The starting design is a nanobody against bacterial dihydrofolate reductase. Its CDR3 lies between the target's N-terminal loop, a helix and a sheet, while CDR2 and the framework meet an adjoining strand. Structures and outcomes alike are computed, not measured.

Target: MNNKREKKIVAIWAEDDRHLIGVKGSLPWHLPKELNHFKEMTMGQALLMGRVTFDGMNRRVLPGRDTLILTHDPQFKAEGVSIVHSVPEALSWYRQQDKSLFIVGGASIYKAFESYYDKIIKTSVHGQFEGDTYFPLRDFSSFQEISQAFFEKDENNSHDFTVTVLEKKE

Starting nanobody: EVQLVESGGGVVQPGGSLRLSCVASRITGGPAAMAWYRQTPGNQRDWLATIQINGRTLYADSVKGRFTVSRDNAKNTVYLQMNSLRPEDTALYYCRDVFFDYWGQGTLVTVSS

Backbone model:
Amino acid sequence: MNNKREKKIVAIWAEDDRHLIGVKGSLPWHLPKELNHFKEMTMGQALLMGRVTFDGMNRRVLPGRDTLILTHDPQFKAEGVSIVHSVPEALSWYRQQDKSLFIVGGASIYKAFESYYDKIIKTSVHGQFEGDTYFPLRDFSSFQEISQAFFEKDENNSHDFTVTVLEKKE
Amino acid sequence: EVQLVESGGGVVQPGGSLRLSCVASRITGGPAAMAWYRQTPGNQRDWLATIQINGRTLYADSVKGRFTVSRDNAKNTVYLQMNSLRPEDTALYYCRDVFFDYWGQGTLVTVSS
């Protein structure tokens, strides 16, 4: 009997106690365990991000993952990525292949997909940081919490964090 | 790749008990959370319980107090102990790797007199 892997549209993000997700296109913290969590979840899959998030990564294409950039700019070009200009175009891409699509920011991109998430993987970094970009959604009543895992700080990770998985209800 | 194989399903009378097993080919990275679901014909799969590699558990309200999830990490096995079974518990039961979205093929539980 063959096991099957089921593709999903997934919101994945990390936020602090006040829902902060960024400062000028970058993360306000450095937590290697949390970065490794992100890598493990997304490896072999597809990422969708906005241009601001991509620029904040110095336009680095993360190895082992397909990268889609959502932008209204019809002339935007970059090596190693696929470019989509609308949510329907991104969804068409998703339907034509077998990988999960991870929505990875920024704030406007998370909001643009708000009705399409099958699954949410949220990291809550236990602390308060200074920054300028906040996660835009607050109402998760259509989702069921199905997992919660705590990670302690250590010599290389200055803050505790909790990973919560939510799944779209029927 | 992770392969999940459920077993232990069968026919049981109301009020009875069954213990289901799910053997994984390996424990995944990260939190390594495993979950149980059930499905009746024509319906979506319903989440029942999750267990993490460290043994912490979370249950759906519909089964809390009747079902217990556990794991044996040395055997890469997760269990679902089902007590006080009712006819509405009749379903195909699946295990799932929560983070990587692998599913088993399911094991059938029938509760009837």
């Amino acid at each position: 009997m063959n096991n099957k892997r089921e593709k999903k549209i997934v919101a994945i993000w990390a936020e602090d106690d006040r829902h902060l997700i960024g400062v000028k296109g970058s993360l306000p913290w450095h937590l290697p365990k949390e970065l490794n969590h992100f890598k493990e979840m997304t490896m072999g899959q597809a990422l969708l991000m906005g241009r601001v998030t991509f620029d904040g990564m110095n336009r680095r294409v993360l190895p082992g993952r397909d990268t889609l950039i959502l932008t209204h700019d019809p002339q935007f070009k970059a090596e190693g990525v696929s470019i989509v200009h609308s949510v329907p175009e991104a969804l068409s891409w998703y339907r034509q292949q077998d990988k999960s699509l991870f929505i990875v920011g920024g704030a406007s991109i998370y909001k643009a997909f708000e009705s399409y998430y099958d699954k949410i993987i949220k990291t809550s970094v236990h602390g308060q940081f200074e920054g300028d970009t906040y996660f835009p959604l607050r109402d998760f009543s259509s989702f069921q919490e199905i997992s919660q895992a705590f990670f302690e700080k250590d010599e290389n990770n200055s803050h505790d964090f909790t990973v919560t998985v939510l799944e779209k209800k029927e | 790749e992770v392969q999940l194989v459920e077993s232990g399903g069968g026919v049981v009378q109301p009020g009875g008990s069954l213990r289901l097993s799910c053997v994984a080919s390996r424990i995944t990275g990260g939190p390594a959370a495993m979950a149980w679901y059930r499905q009746t014909p024509g319906n979506q799969r319903d989440w029942l319980a999750t267990i993490q590699i460290n043994g912490r558990t979370l249950y759906a309200d519909s089964v809390k107090g009747r079902f217990t999830v556990s794991r044996d990490n040395a055997k890469n096995t997760v269990y679902l102990q089902m007590n006080s079974l009712r006819p509405e518990d009749t379903a195909l039961y699946y295990c799932r790797d929560v983070f990587f979205d692998y599913w088993g093929q399911g094991t059938l539980v029938t509760v009837s007199s």

Numbering is sequential along each chain, with no antibody scheme. Each variant is made from, and compared with, the best design so far: the incumbent.

## T50Y and L58Y

In CDR2, Thr50 hydrogen-bonds to the target's Ile146 backbone, and Leu58 lies against Glu145 and Ile146. Is the double-tyrosine variant a weaker or stronger partner?

Prediction: Weaker, it appears. No reliable pose emerges. The rings may crowd the strand, but neither can be blamed individually.

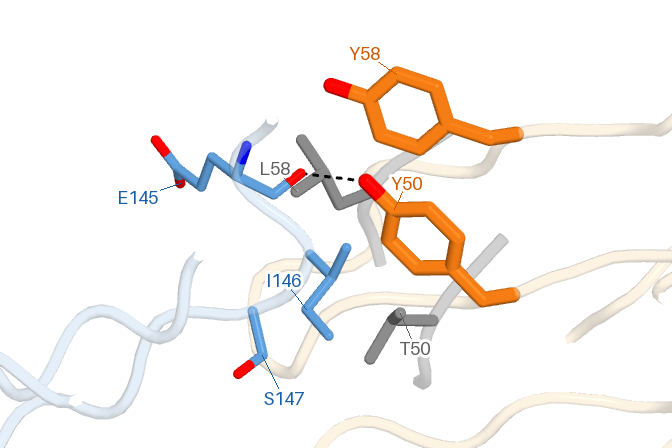
T50Y and L58Y beside target Glu145, Ile146 and Ser147, with old side chains gray, new ones orange and target residues blue. Only one of the repeated predictions is pictured each time, with dashes for its possible hydrogen bonds; the text counts only contacts that most of the models share.

## T50N

Thr50, hydrogen-bonded to the target's backbone, now changes alone. Is asparagine a help, a hindrance, or neither?

Prediction: A hindrance. The pose becomes uncertain. Asparagine can also hydrogen-bond, so threonine's particular reach and shape probably matter.

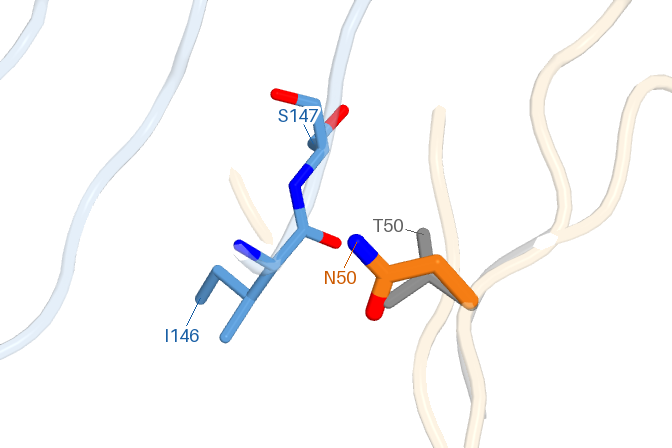
T50N, overlaid on the incumbent's pose, near target Ile146 and Ser147.

## P31I

Pro31 in CDR1 grazes the target's Phe151. What happens to binding with P31I?

Prediction: It weakens, and the model finds no convincing placement. So faint a contact explains little; proline may instead be shaping the loop.

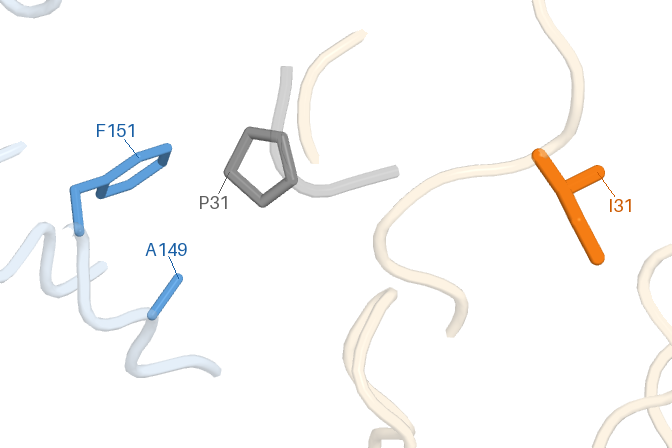
P31I, overlaid on the incumbent's pose, near target Ala149 and Phe151.

## A33Q and D101Y

Ala33 in CDR1 brushes the target's Ser147. Asp101 in CDR3 pairs backbones with target Glu6, rests on Lys8 and forms a salt bridge with Lys119. Does this variant improve binding?

Prediction: No, a regression, without a dependable pose. Both side chains grow and a salt bridge is forfeited, leaving the cause unresolved.

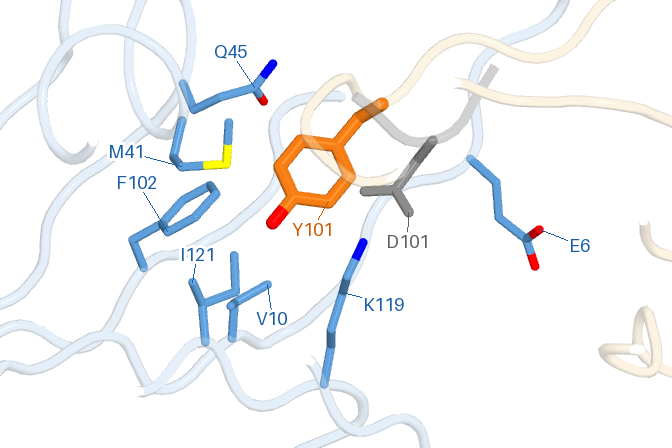
D101Y among target residues including Glu6, Met41, Lys119 and Ile121.

## Y102Q

Tyr102 in CDR3 leans on the target's Arg5. Does Y102Q make a weaker or stronger partner?

Prediction: Weaker, apparently, with the docking left unsettled. Glutamine may offer too little nonpolar surface to the arginine's long side chain.

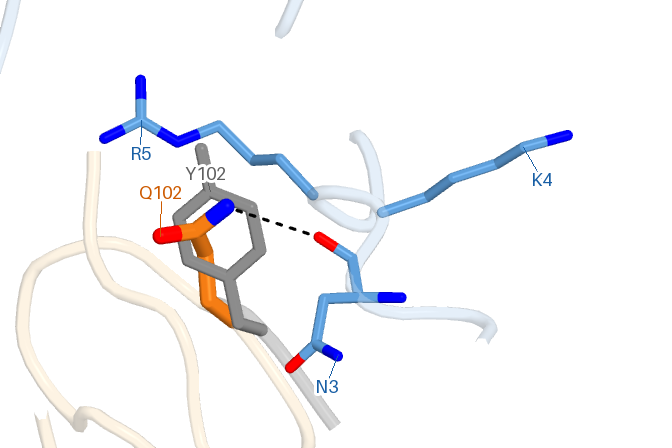
Y102Q beside target Asn3, Lys4 and Arg5.

## D101F

Asp101, the salt-bridge partner of target Lys119, now changes alone. What is the verdict on phenylalanine: help, hindrance, or neither?

Prediction: A considerable help, and D101F enters the incumbent. Phe101 keeps the backbone bond to target Glu6 and packs against Glu6, Lys8 and Lys119, while the binder's Phe99 gains target His37. Packing along the lysines' hydrocarbon stems plausibly compensates for the salt bridge, although the binder's Phe100 also loses its backbone bond to Arg5.

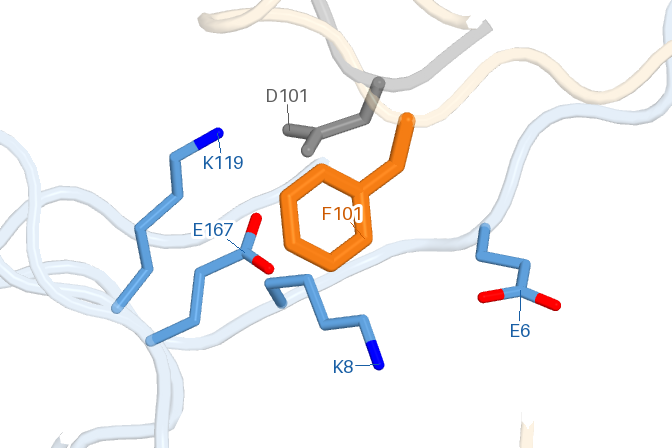
D101F with target Glu6, Lys8, Lys119 and Glu167.

## V98I

Val98 in CDR3 bonds through its backbone to the target's Lys119 and nestles against Ser147 and Val165. What does V98I do to binding?

Prediction: It weakens sharply, and no trustworthy pose remains. Isoleucine adds just one carbon, which suggests a tight space.

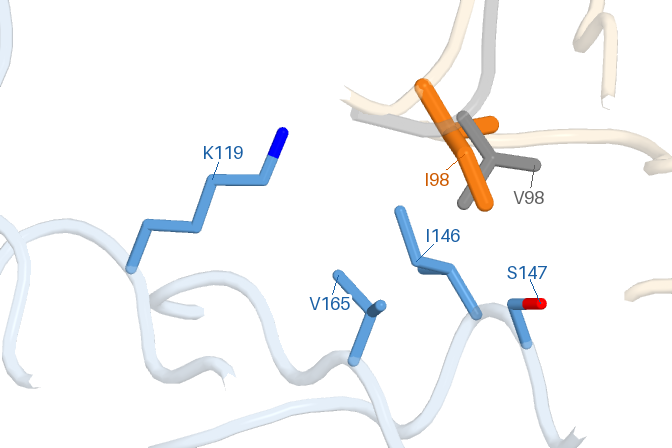
V98I with target Lys119, Ile146, Ser147 and Val165.

## F100L

Phe100 in CDR3 rests on the target's helical Met41. Is F100L an improvement?

Prediction: No, a step back. Leu100 keeps no consistent contact with the target, perhaps because it falls short of the helix and supplies nothing in exchange.

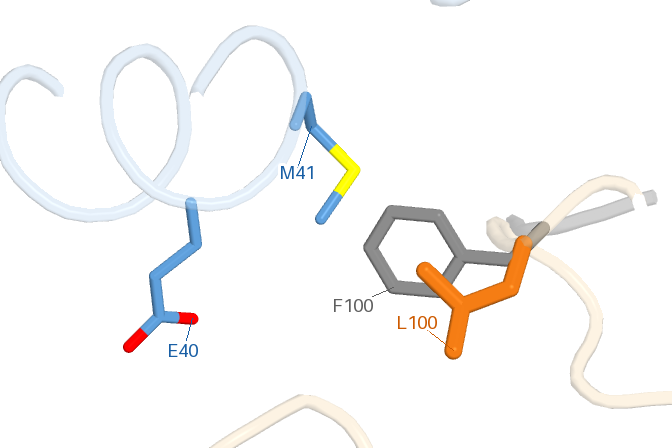
F100L near target Glu40 and Met41.

## Q52E

Gln52 in CDR2 hydrogen-bonds to the target's Ser147 and the backbone of Gln148. Is the Q52E variant weaker or stronger?

Prediction: Stronger, it appears, and it becomes the incumbent. Glu52 bonds to the same partners and adds packing on Ser147. A carboxylate may accept those hydrogen bonds better than an amide does.

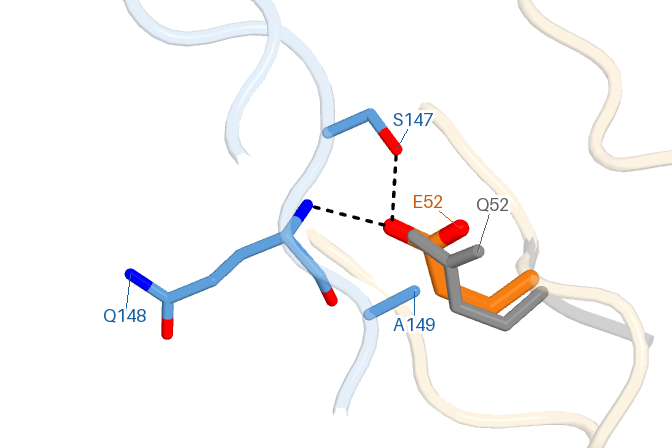
Q52E beside target Ser147, Gln148 and Ala149.

## R96I and F101D

Arg96 in CDR3 forms a salt bridge with the target's Glu167, near the like-charged Lys119. Phe101 pairs backbones with target Glu6 and contacts Lys8, Val10, Ser100 and Lys119. Do these edits help, hinder, or neither?

Prediction: They hinder greatly, leaving no credible pose. The Glu167 bridge may be worth more than the nearby repulsion costs, but reversing the earlier gain at 101 could also be responsible.

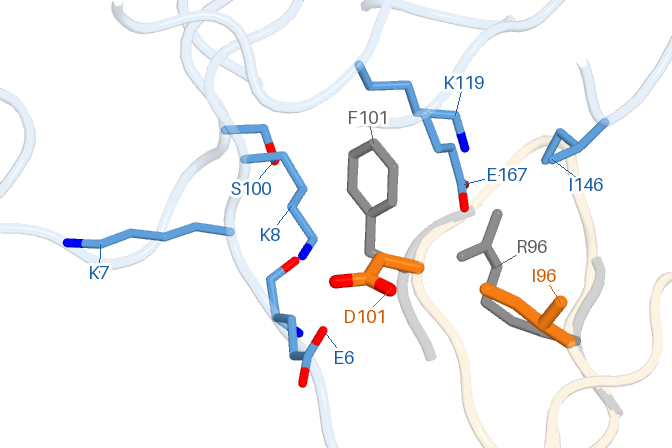
R96I and F101D, overlaid on the incumbent's pose, near target Glu6, Lys8, Lys119 and Glu167.

## R56G and F100Q

Arg56 in CDR2 only skims the target's Gln148, and Phe100 now just grazes Glu40 and Met41. What happens if both change?

Prediction: Binding improves, and both edits carry forward. Gly56 makes no lasting contact, Gln100 brushes target Lys119, and the binder's Phe101 gains target Phe102. A polar residue may suit the charged surroundings of position 100, but these contacts neither explain the gain well nor assign it to one edit.

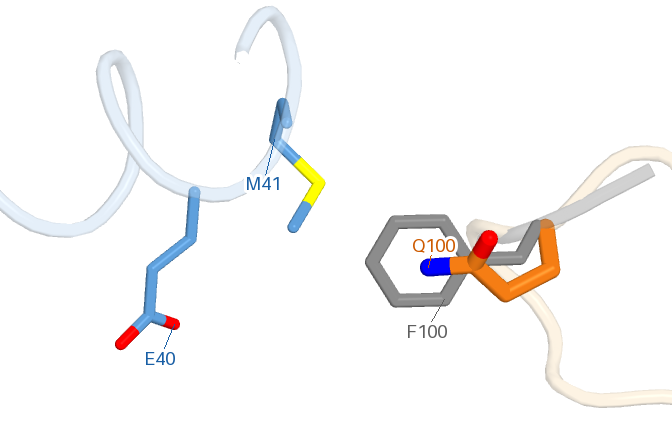
F100Q near target Glu40 and Met41.

## A33M

Ala33 still has only a glancing contact with the target's Ser147. Does A33M improve binding?

Prediction: No, a large regression. Met33 reaches target Ala149, but the binder's Glu52 loses its packing on Ser147. Bulk here probably disturbs CDR2's seating, which would also fit the earlier glutamine variant.

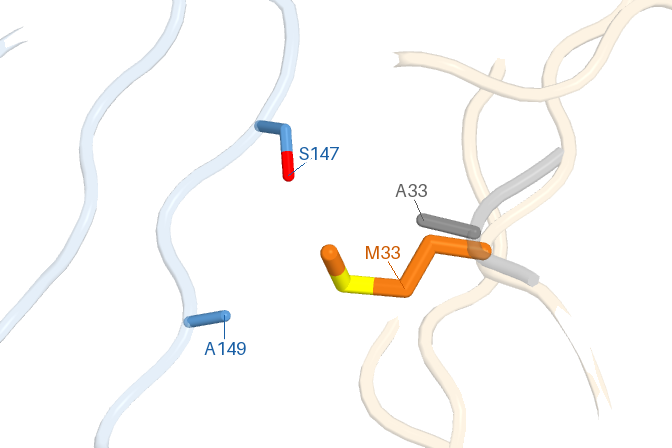
A33M beside target Ser147 and Ala149.

## V98L and F101Y

Val98 sits against the target's Ser147 and Val165, and Phe101 against its Lys8, Val10, Ser100 and Phe102. Is this variant a weaker or stronger partner?

Prediction: Much weaker, it seems. Both backbone bonds survive, but Leu98 shifts to target Ile146, Tyr101 packs only on Lys8 and Lys119, and the binder's Phe99 loses His37. Crowding at 98 would agree with V98I, though the tyrosine may contribute.

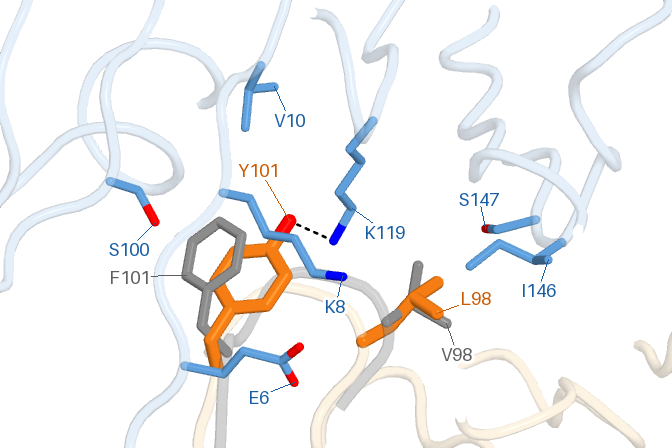
V98L and F101Y with target Glu6, Lys8, Lys119, Ile146 and Ser147.

## L58Y

Leu58, now resting on the target's Ser147, changes alone. Is tyrosine a help, a hindrance, or neither?

Prediction: A major hindrance, even though Tyr58 packs on target Gln148 and hydrogen-bonds to its backbone. The binder's distant Gln105 loses target Met1, so the ring may be tilting the nanobody.

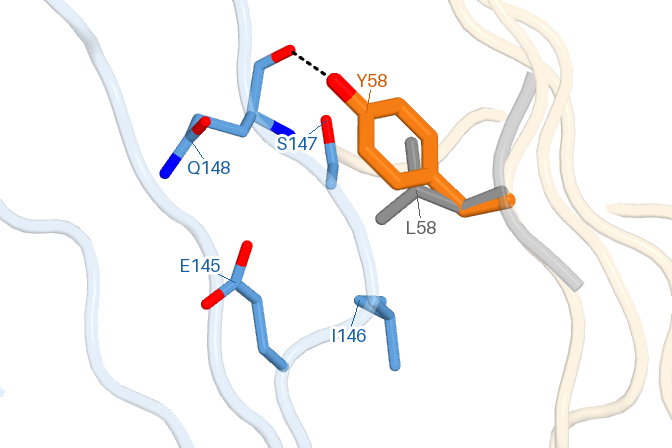
L58Y along target Glu145, Ile146, Ser147 and Gln148.

## F101D and Y102I

Phe101 still lies against the target's Lys8, Val10, Ser100 and Phe102, while the binder's Tyr102 only skirts Asn3, Lys4 and Arg5. What happens to binding with these edits?

Prediction: It improves, giving a new incumbent. Asp101 keeps the backbone bond to target Glu6 and restores the Lys119 salt bridge, Ile102 packs on Arg5, and CDR2 gains contact with Ile146 and Ala149. Neither edit is isolated, but the best residue at 101 seems to depend on its neighbours.

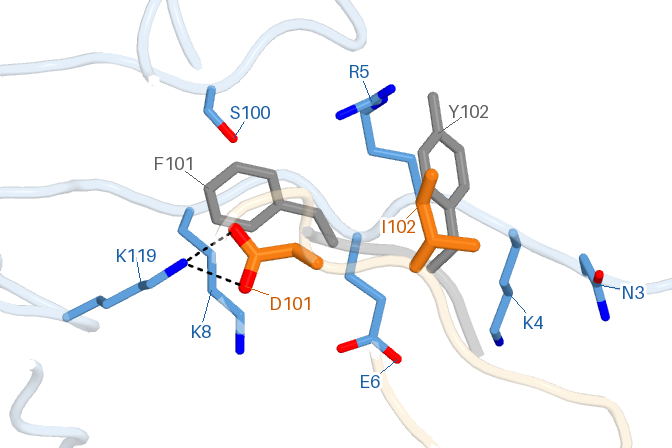
F101D and Y102I with target Arg5, Glu6, Lys8 and Lys119.

## What the target wants

The best design overall carries Q52E, R56G, F100Q and Y102I, with position 101 back to aspartate. Its interface is confidently modelled, and it is predicted to bind far better than the start.

Final nanobody: EVQLVESGGGVVQPGGSLRLSCVASRITGGPAAMAWYRQTPGNQRDWLATIEINGGTLYADSVKGRFTVSRDNAKNTVYLQMNSLRPEDTALYYCRDVFQDIWGQGTLVTVSS

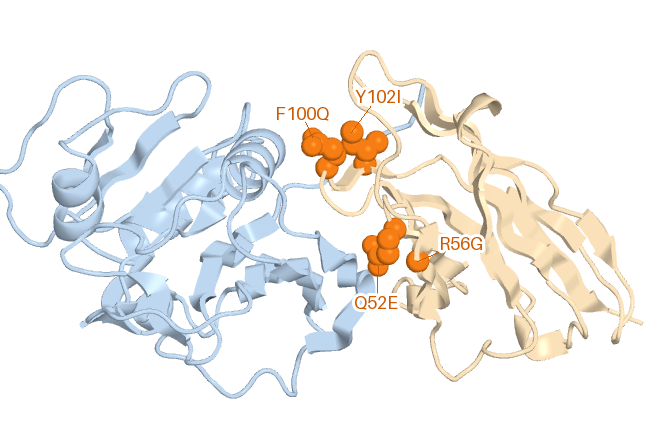
The final complex, with the target pale blue, the binder pale orange and side chains that differ from the start as orange spheres.

In CDR3, the predictions favor a compact valine at 98 against target Val165, beside Phe99, never varied, which covers His37, Met41, Ile121, Val163 and Val165. Every incumbent keeps Arg96 facing target Glu167. Position 101 pairs backbones with target Glu6 and, depending on context, takes either phenylalanine for packing or aspartate for Lys119. Target Arg5 is met by a hydrogen-bonding Gln100 and a nonpolar Ile102.

Along the target's strand from Glu145 to Ala149, the predictions favor a short hydroxyl at binder position 50, a carboxylate at 52 and leucine at 58. The unedited framework adds Trp47 against that strand, Tyr37 against target Glu167, and Arg45 and Trp103 against Glu6.

They disfavor extra bulk at binder positions 33, 58 and 98, replacing Pro31 or Thr50, leucine at 100 and glutamine at 102. An added contact is no assurance of better predicted binding when others are lost around it.